Designing a minibinder for a chromate resistance protein

A binder at this site faces a mixed surface, where arginines, lysines and acidic side chains lie among prolines, leucines and a tryptophan. Covering the oily groups is useful, but burying a polar group without a partner is costly. The target is a chromate resistance protein from a Chloroflexota bacterium, possibly just one domain of it, and the binder has 72 residues. Every structure and binding outcome here comes from calculation rather than experiment.

Target sequence: MRWVTLEDVANTRMISGWLIKRFIDPEATFAFVPKGTDPATIEGNAFHVDGAGLSPKEGPLSRTYQVILDEYHLLEKNPPAFRELIDIYAAGSKNWLRFRNEPAIPLRELLPPDAPPESGGLVTALLGIRLTTTDDQERLRLAATVFDLLYNALRIRAERAANERSVPR

Starting binder: MSPFQKQLKKAAKEAYDLEDVMDIIEQIADNPDDAEGPNKKLIAELQEKGFTLEQIQNLVAQVAAEKAAEAQ

In silico complex, binder last:
């Protein structure tokens, strides 16, 4: 299906696009509209467009990727490694604005003290995507690869660990 | 649209990415003692979008209250 979001793709649309393409609609195609576009004029499924259903809900802490997680029940439908990936992203994104805006501050000073070890690498890679290209299709494609590889590693390692904890054959 | 989002729309002089503004406000709310430091740049960014200091302080207070409610 056609999915539509704001142009100038950043972190929340990168993870949202991955969630859509991998878990919701493998046939997803993406298109981009300017800020301020009325979602009622959009052909396709709008996300992260002000006033669209897949946009922040009630409360000042709601974000698009969380709305997608909730509406499609992705935390419930997927293995614990999926929640682990979401936690990695959330911890890494905590001080994203300072990380983007203040390159002289070491990343370790911007991460929560208890952040997963993968968090710094993930958000650095996502920043790298933004700095490398302004093409929003490429931003989503590159981000999907990064998220896929990280999630696959987390899931496969968790499966292997669970098998080792099983009773010996 | 939430009441919080309606306040954002009323304050802004230009079209904006809603989550960009919400992230700035949350960052300020998480660091309340940084008045002379990192928050000055973030407040200036919101003021360039059309927010007044009073509007920013009100929005920051709403985020702080929501975070306090979630902690309980």
């Amino acid at each position: 299906m056609r999915w539509v979001t704001l142009e100038d793709v950043a972190n929340t649309r990168m993870i949202s696009g991955w969630l859509i393409k991998r878990f919701i609609d493998p046939e997803a195609t993406f298109a981009f509209v300017p800020k301020g576009t009325d979602p009622a004029t959009i052909e396709g499924n709008a996300f992260h467009v002000d006033g669209a259903g897949l946009s922040p809900k009630e409360g000042p802490l709601s974000r698009t990727y969380q709305v997608i997680l909730d509406e499609y029940h992705l935390l419930e439908k997927n293995p614990p490694a999926f929640r682990e990936l979401i936690d990695i992203y959330a911890a890494g994104s905590k001080n994203w604005l300072r990380f983007r805006n203040e390159p002289a501050i070491p990343l370790r000073e911007l991460l929560p003290p208890d952040a997963p070890p993968e968090s710094g690498g993930l958000v650095t890679a996502l920043l790298g995507i933004r700095l490398t290209t302004t093409d929003d299709q490429e931003r989503l494609r590159l981000a999907a690869t990064v998220f896929d590889l990280l999630y696959n590693a987390l899931r496969i390692r968790a499966e292997r660990a669970a098998n080792e904890r099983s009773v010996p054959r | 649209m939430s009441p919080f989002q309606k306040q954002l729309k009323k304050a802004a002089k230009e079209a904006y990415d809603l989550e960009d503004v919400m992230d700035i406000i949350e960052q300020i709310a998480d660091n309340p003692d940084d008045a002379e430091g990192p928050n000055k740049k973030l407040i200036a960014e919101l003021q360039e979008k059309g927010f007044t200091l009073e509007q920013i302080q009100n929005l920051v207070a709403q985020v702080a209250a929501e975070k306090a409610a979630e902690a309980q």

Each round makes one or more replacements in the running best, which at first is the starting binder, and is compared with it.

1. What does E26R do? The variant is predicted to bind worse and is set aside. Binder E26, in helix 2, lies against target L61 and forms a salt bridge with target R63. The variant cannot be placed reliably, but arginine would put one positive charge beside another, a likely reason for the loss.

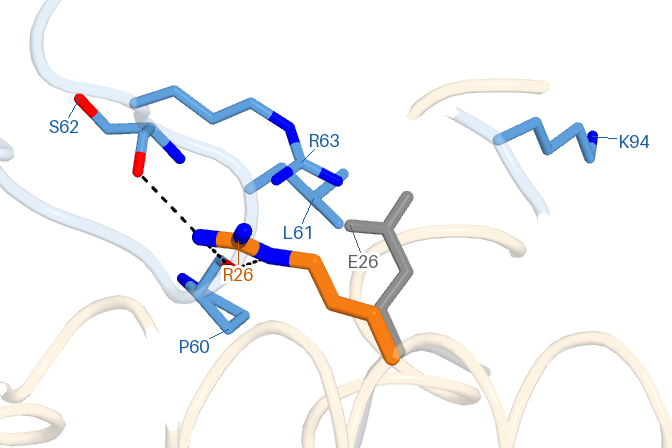
E26R near target L61, R63 and K94, with the old side chain gray, the new one orange and target residues blue. These views use one predicted model apiece and draw its polar contacts as dashes; some don't hold up in repeat predictions, and the text doesn't count them.

2. How does E19R fare? It is a far poorer predicted binder. Binder E19, also in helix 2, hydrogen-bonds to target T12, H48 and T64, including the T64 backbone, and nestles against P56 and R63. No dependable model of the complex emerges. Arginine is longer and donates hydrogen bonds where glutamate accepts them, so it probably cannot serve this polar pocket.

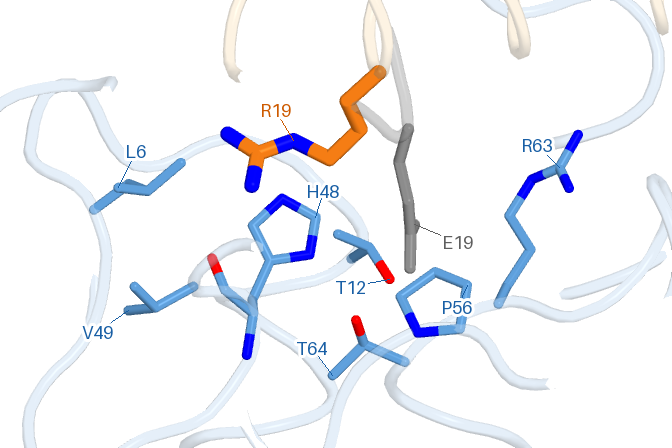
E19R, overlaid on the earlier design's pose, near target T12, H48, R63 and T64.

3. What comes of Q5E+Q27F+K40A+E66Y? This combination is predicted to bind worse. In the running best, Q5 hydrogen-bonds to the backbone of target P56 and K57, Q27 hydrogen-bonds to target N95, E66 rests on target P60 and L61, and K40 has no lasting partner. Glutamate at position 5 would lack glutamine's hydrogen-bond donor, but the variant's placement is uncertain and no single replacement can be blamed.

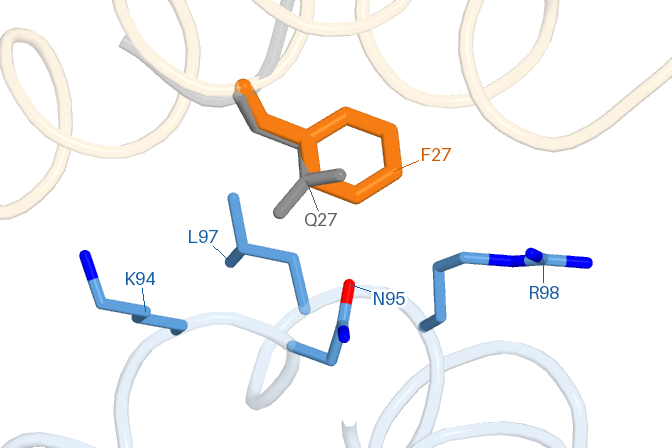
Q27F beside target K94, N95, L97 and R98.

4. What happens with E19D? The design is predicted to bind far worse, and its position on the target is unresolved. Aspartate keeps the negative charge but is shorter by one methylene group. Charge alone therefore seems insufficient: the carboxylate probably has to reach target H48 and T64.

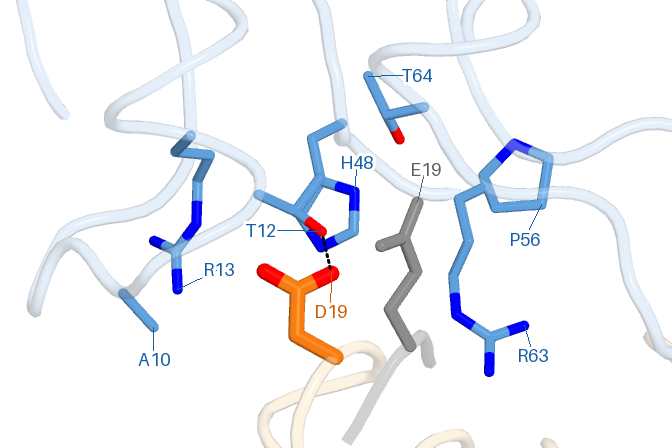
E19D among target T12, R13, H48 and T64.

5. How does E26K compare? It is a poorer predicted binder, with no trustworthy pose. Like arginine, lysine cannot keep the salt bridge to target R63. Both results suggest that a positive charge is unwelcome here.

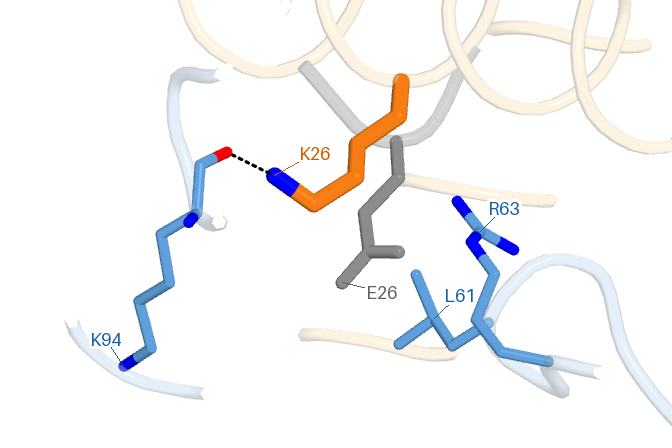
E26K near target L61, R63 and K94.

6. What is the effect of D23G+E26L? The pair is predicted to bind far worse. Binder D23 and E26 both form salt bridges with target R63, and neither new residue can. Glycine also tends to loosen a helix. Without a reliable structure or either replacement tested alone, these possible causes cannot be separated.

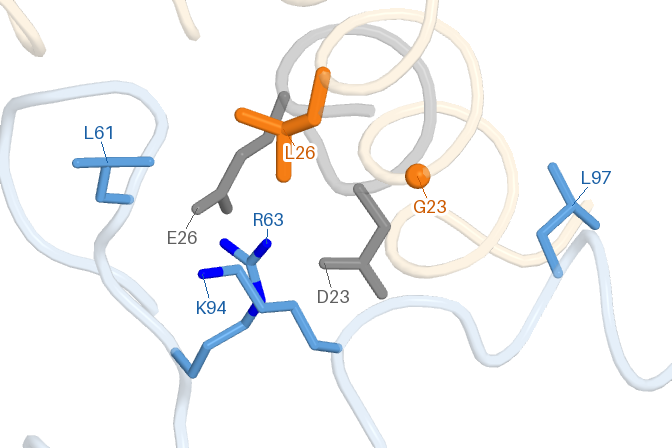
D23G+E26L near target L61, R63, K94 and L97.

7. Where does S2T+Y16F+E19L+K67E lead? The result is a far poorer predicted binder that the modelling cannot position with confidence. Beforehand, binder S2 touches target E58, Y16 grazes target K35, and K67 lies on target L61 near the like charge of K94. Leucine cannot make the side-chain hydrogen bonds of E19, so rounds 2 and 4 make it the main suspect, though it is not isolated here.

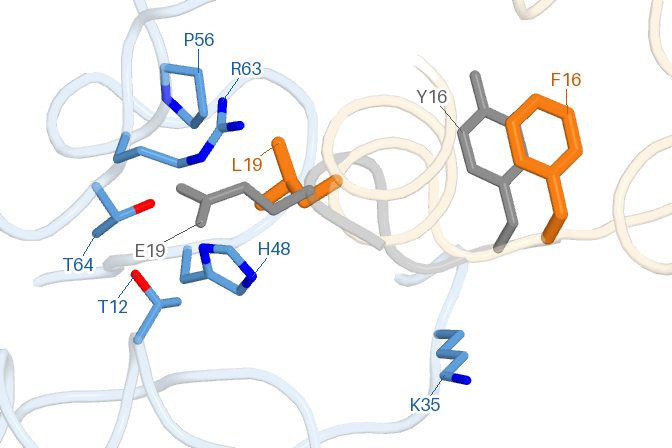
E19L and Y16F with target T12, K35, H48 and T64.

8. What does A15M do? It is predicted to bind about as well as the running best and is not kept. This binder loop position trades contact with target K35 for contact with G36. Elsewhere, binder L42 meets target L97, while E19 no longer presses against target T12. The larger side chain seems to shift contacts without a net benefit.

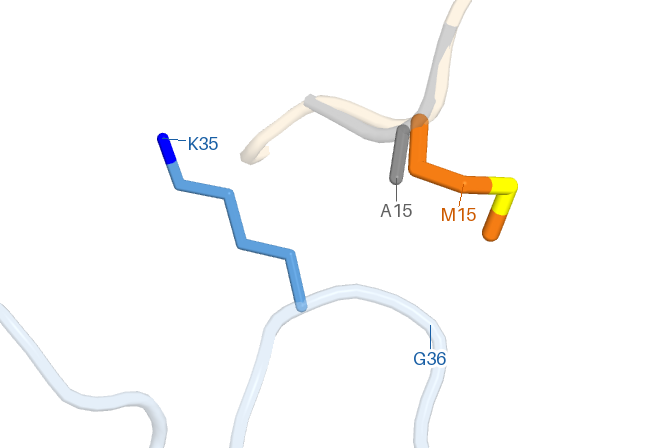
A15M beside target K35 and G36.

9. How does E66Y fare alone? It is predicted to bind better and becomes the running best. In binder helix 4, tyrosine keeps glutamate's contacts with target P60 and L61 and adds G59. A flat ring plausibly covers this nonpolar loop better than a carboxylate does. Binder L42 again meets target L97, and E19 loses its contact and hydrogen bond with target T12, so that bond appears dispensable. Round 3 also contains E66Y, a reminder that a group can hide a useful replacement.

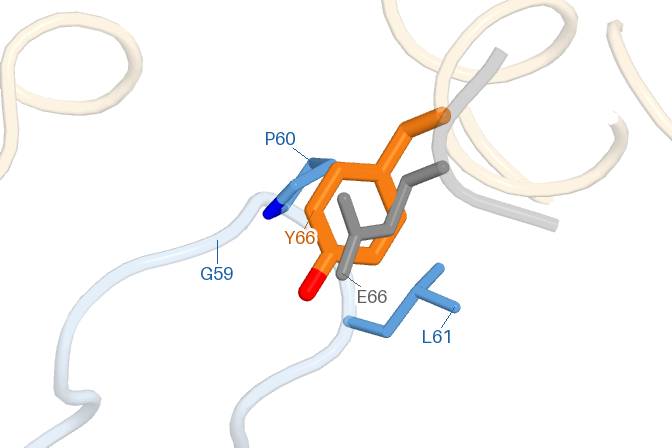
E66Y at target G59, P60 and L61.

10. What comes of F4Y+L18F+D23M+E45R? The variant is predicted to bind far worse. In the running best, F4 sits on target P60, L18 brushes target D50, and D23 and E45 form salt bridges with target R63 and R100, respectively. The replacements remove both acids and enlarge the side chains at positions 4 and 18. Lost charge pairing or crowding could be responsible, but no reliable pose is available to decide.

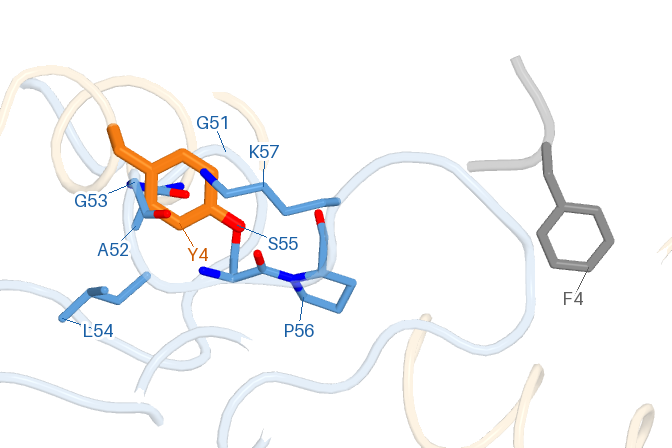
F4Y, overlaid on the earlier design's pose, near target residues G51 to K57.

11. What happens with Y16V+Q27M? This is a better predicted binder, and both replacements are carried forward. In helix 2, Q27 hydrogen-bonds to target N95 and touches L97, whereas M27 gives up the bond and lies along N95, L97 and R98. A flexible, nonpolar chain may suit that surface. Binder V16 only skims target K35 and D50. Elsewhere, binder K41 gains a hydrogen bond to the backbone of target N101, K9 loses its salt bridge with target D50, and K49 nears the like charge of target K35. Neither replacement can take the credit alone.

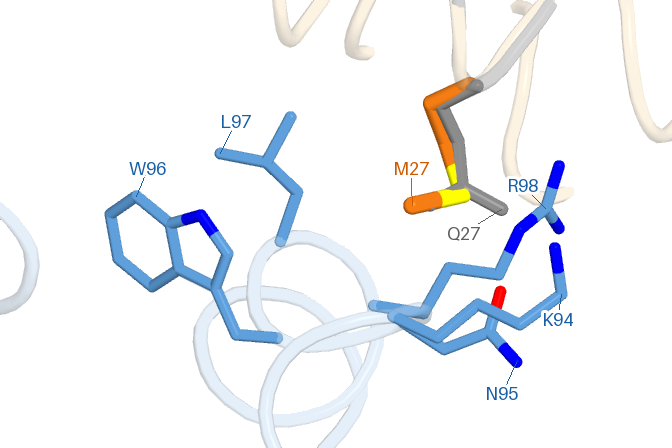
Q27M along target K94, N95, W96, L97 and R98.

12. How does P38Q compare? Predicted binding is essentially unchanged, so the running best stands. In this binder loop, glutamine keeps proline's contact with target R98 and also reaches I105, to no evident advantage.

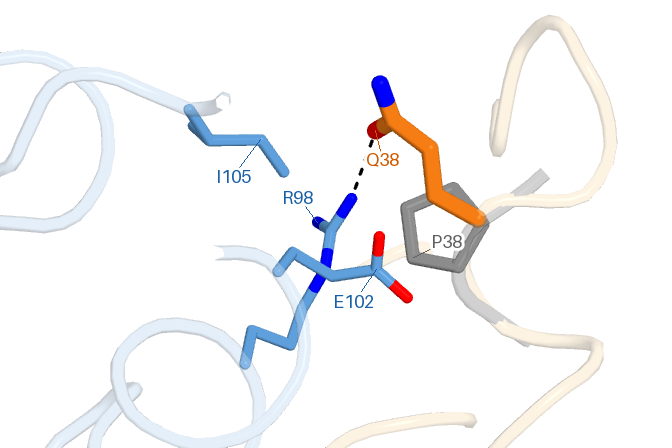
P38Q near target R98, E102 and I105.

13. What is the effect of V16F? It is predicted to bind worse, and valine stays. Both side chains make only glancing contact with target K35 and D50. The variant even restores the salt bridge from binder K9 to target D50 and the contact of binder L18 with target P56. The contacts do not explain the loss.

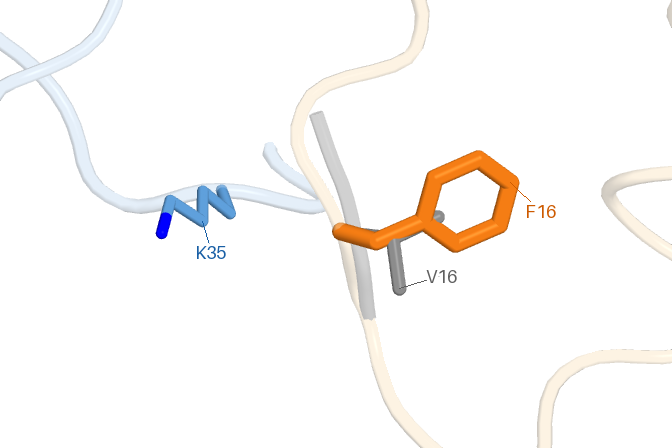
V16F beside target K35.

14. Where does A15P+D20E+E36K+P38Q lead? The design is predicted to bind better, and the whole set enters the running best. Binder D20 and E36 have no stable partners, but the longer E20 reaches target W96 and forms a salt bridge with R100, while K36 pairs with target E109. Binder P15 keeps the contact with target K35, and Q38 only brushes target R98, E102 and I105. Binder E45 loses its bridge to target R100, and K49 no longer sits near target K35. The new charge pairs are a plausible source of the gain, though neither is tested alone.

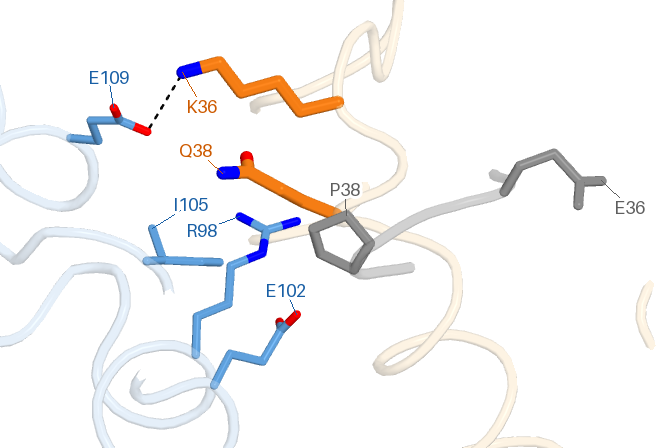
P38Q and E36K with target R98, E102, I105 and E109.

15. What does E19Y do? It makes a far poorer predicted binder. Tyrosine lies against target H48, V49, D50, S55 and P56, but glutamate's hydrogen bonds to H48 and T64 are gone. Binder D17 also loses packing against target H48, E20 its bridge to target R100, and M22 its contact with target P56. The ring apparently cannot stand in for the carboxylate and disturbs its neighbors.

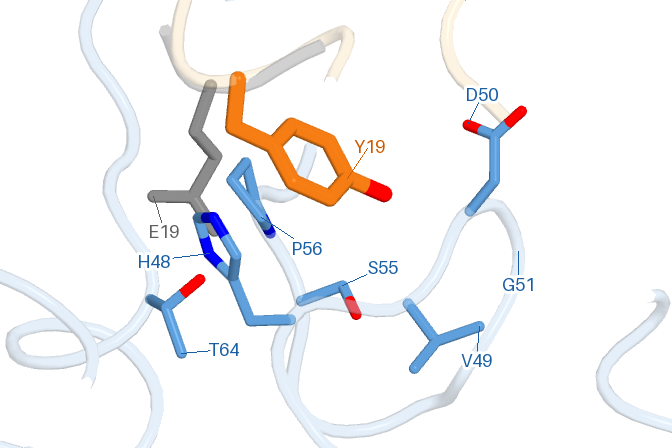
E19Y among target H48, V49, D50, P56 and T64.

16. How does Q5K+A12V+E20D+K36E fare? It is predicted to bind worse and is set aside. Binder K5 keeps a hydrogen bond to the backbone of target P56, loses the one to K57 and engages E58. Position 12 stays without a steady partner. Reverting positions 20 and 36 removes their contacts with target W96, R100 and E109, and binder N39 loses its hydrogen bond to target R98. Renewed contacts of binder K9 with target D50 and E19 with target T12 evidently do not compensate. This fits the reading of round 14, although the other replacements may contribute.

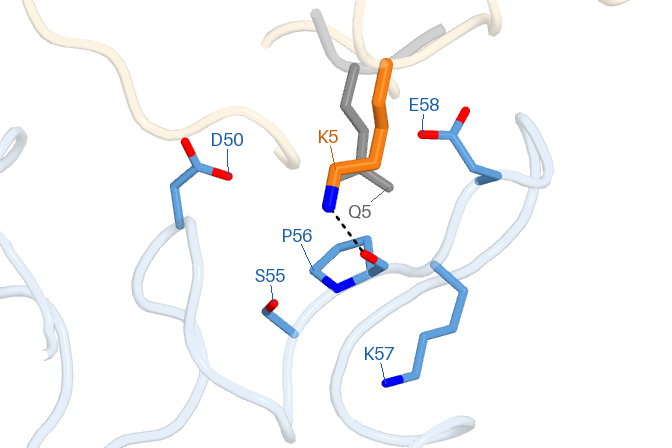
Q5K near target D50, P56, K57 and E58.

The best design overall comes from round 14 and carries A15P+Y16V+D20E+Q27M+E36K+P38Q+E66Y. It is predicted to bind far better than the start, and its interface is modelled with confidence.

Final binder: MSPFQKQLKKAAKEPVDLEEVMDIIEMIADNPDDAKGQNKKLIAELQEKGFTLEQIQNLVAQVAAYKAAEAQ

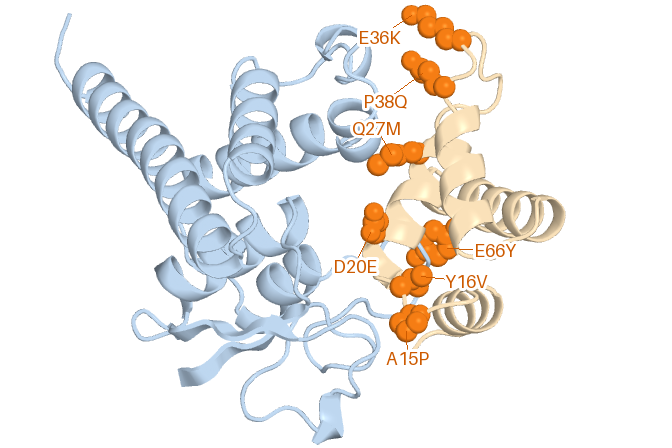
The final complex, with the target pale blue, the binder pale orange and side chains that differ from the start as orange spheres.

The predictions favor an interface centered on binder helix 2. Above all, they favor glutamate at position 19, hydrogen-bonded to target H48 and T64, since shorter, basic and aromatic substitutes all score far worse in predicted binding. They also favor keeping acids at 23 and 26 against target R63, and tyrosine at 66 over target G59, P60 and L61. Supported only as parts of groups are methionine at 27 by target L97, glutamate at 20 for target R100 and lysine at 36 for target E109. Untested but present throughout the best design's lineage are binder D17 and D30, which pair with target R13 and K94 in the final model. The predictions argue against a positive charge at 26, phenylalanine in place of valine at 16, and giving up the hydrogen bonds at 19 in exchange for nonpolar contact.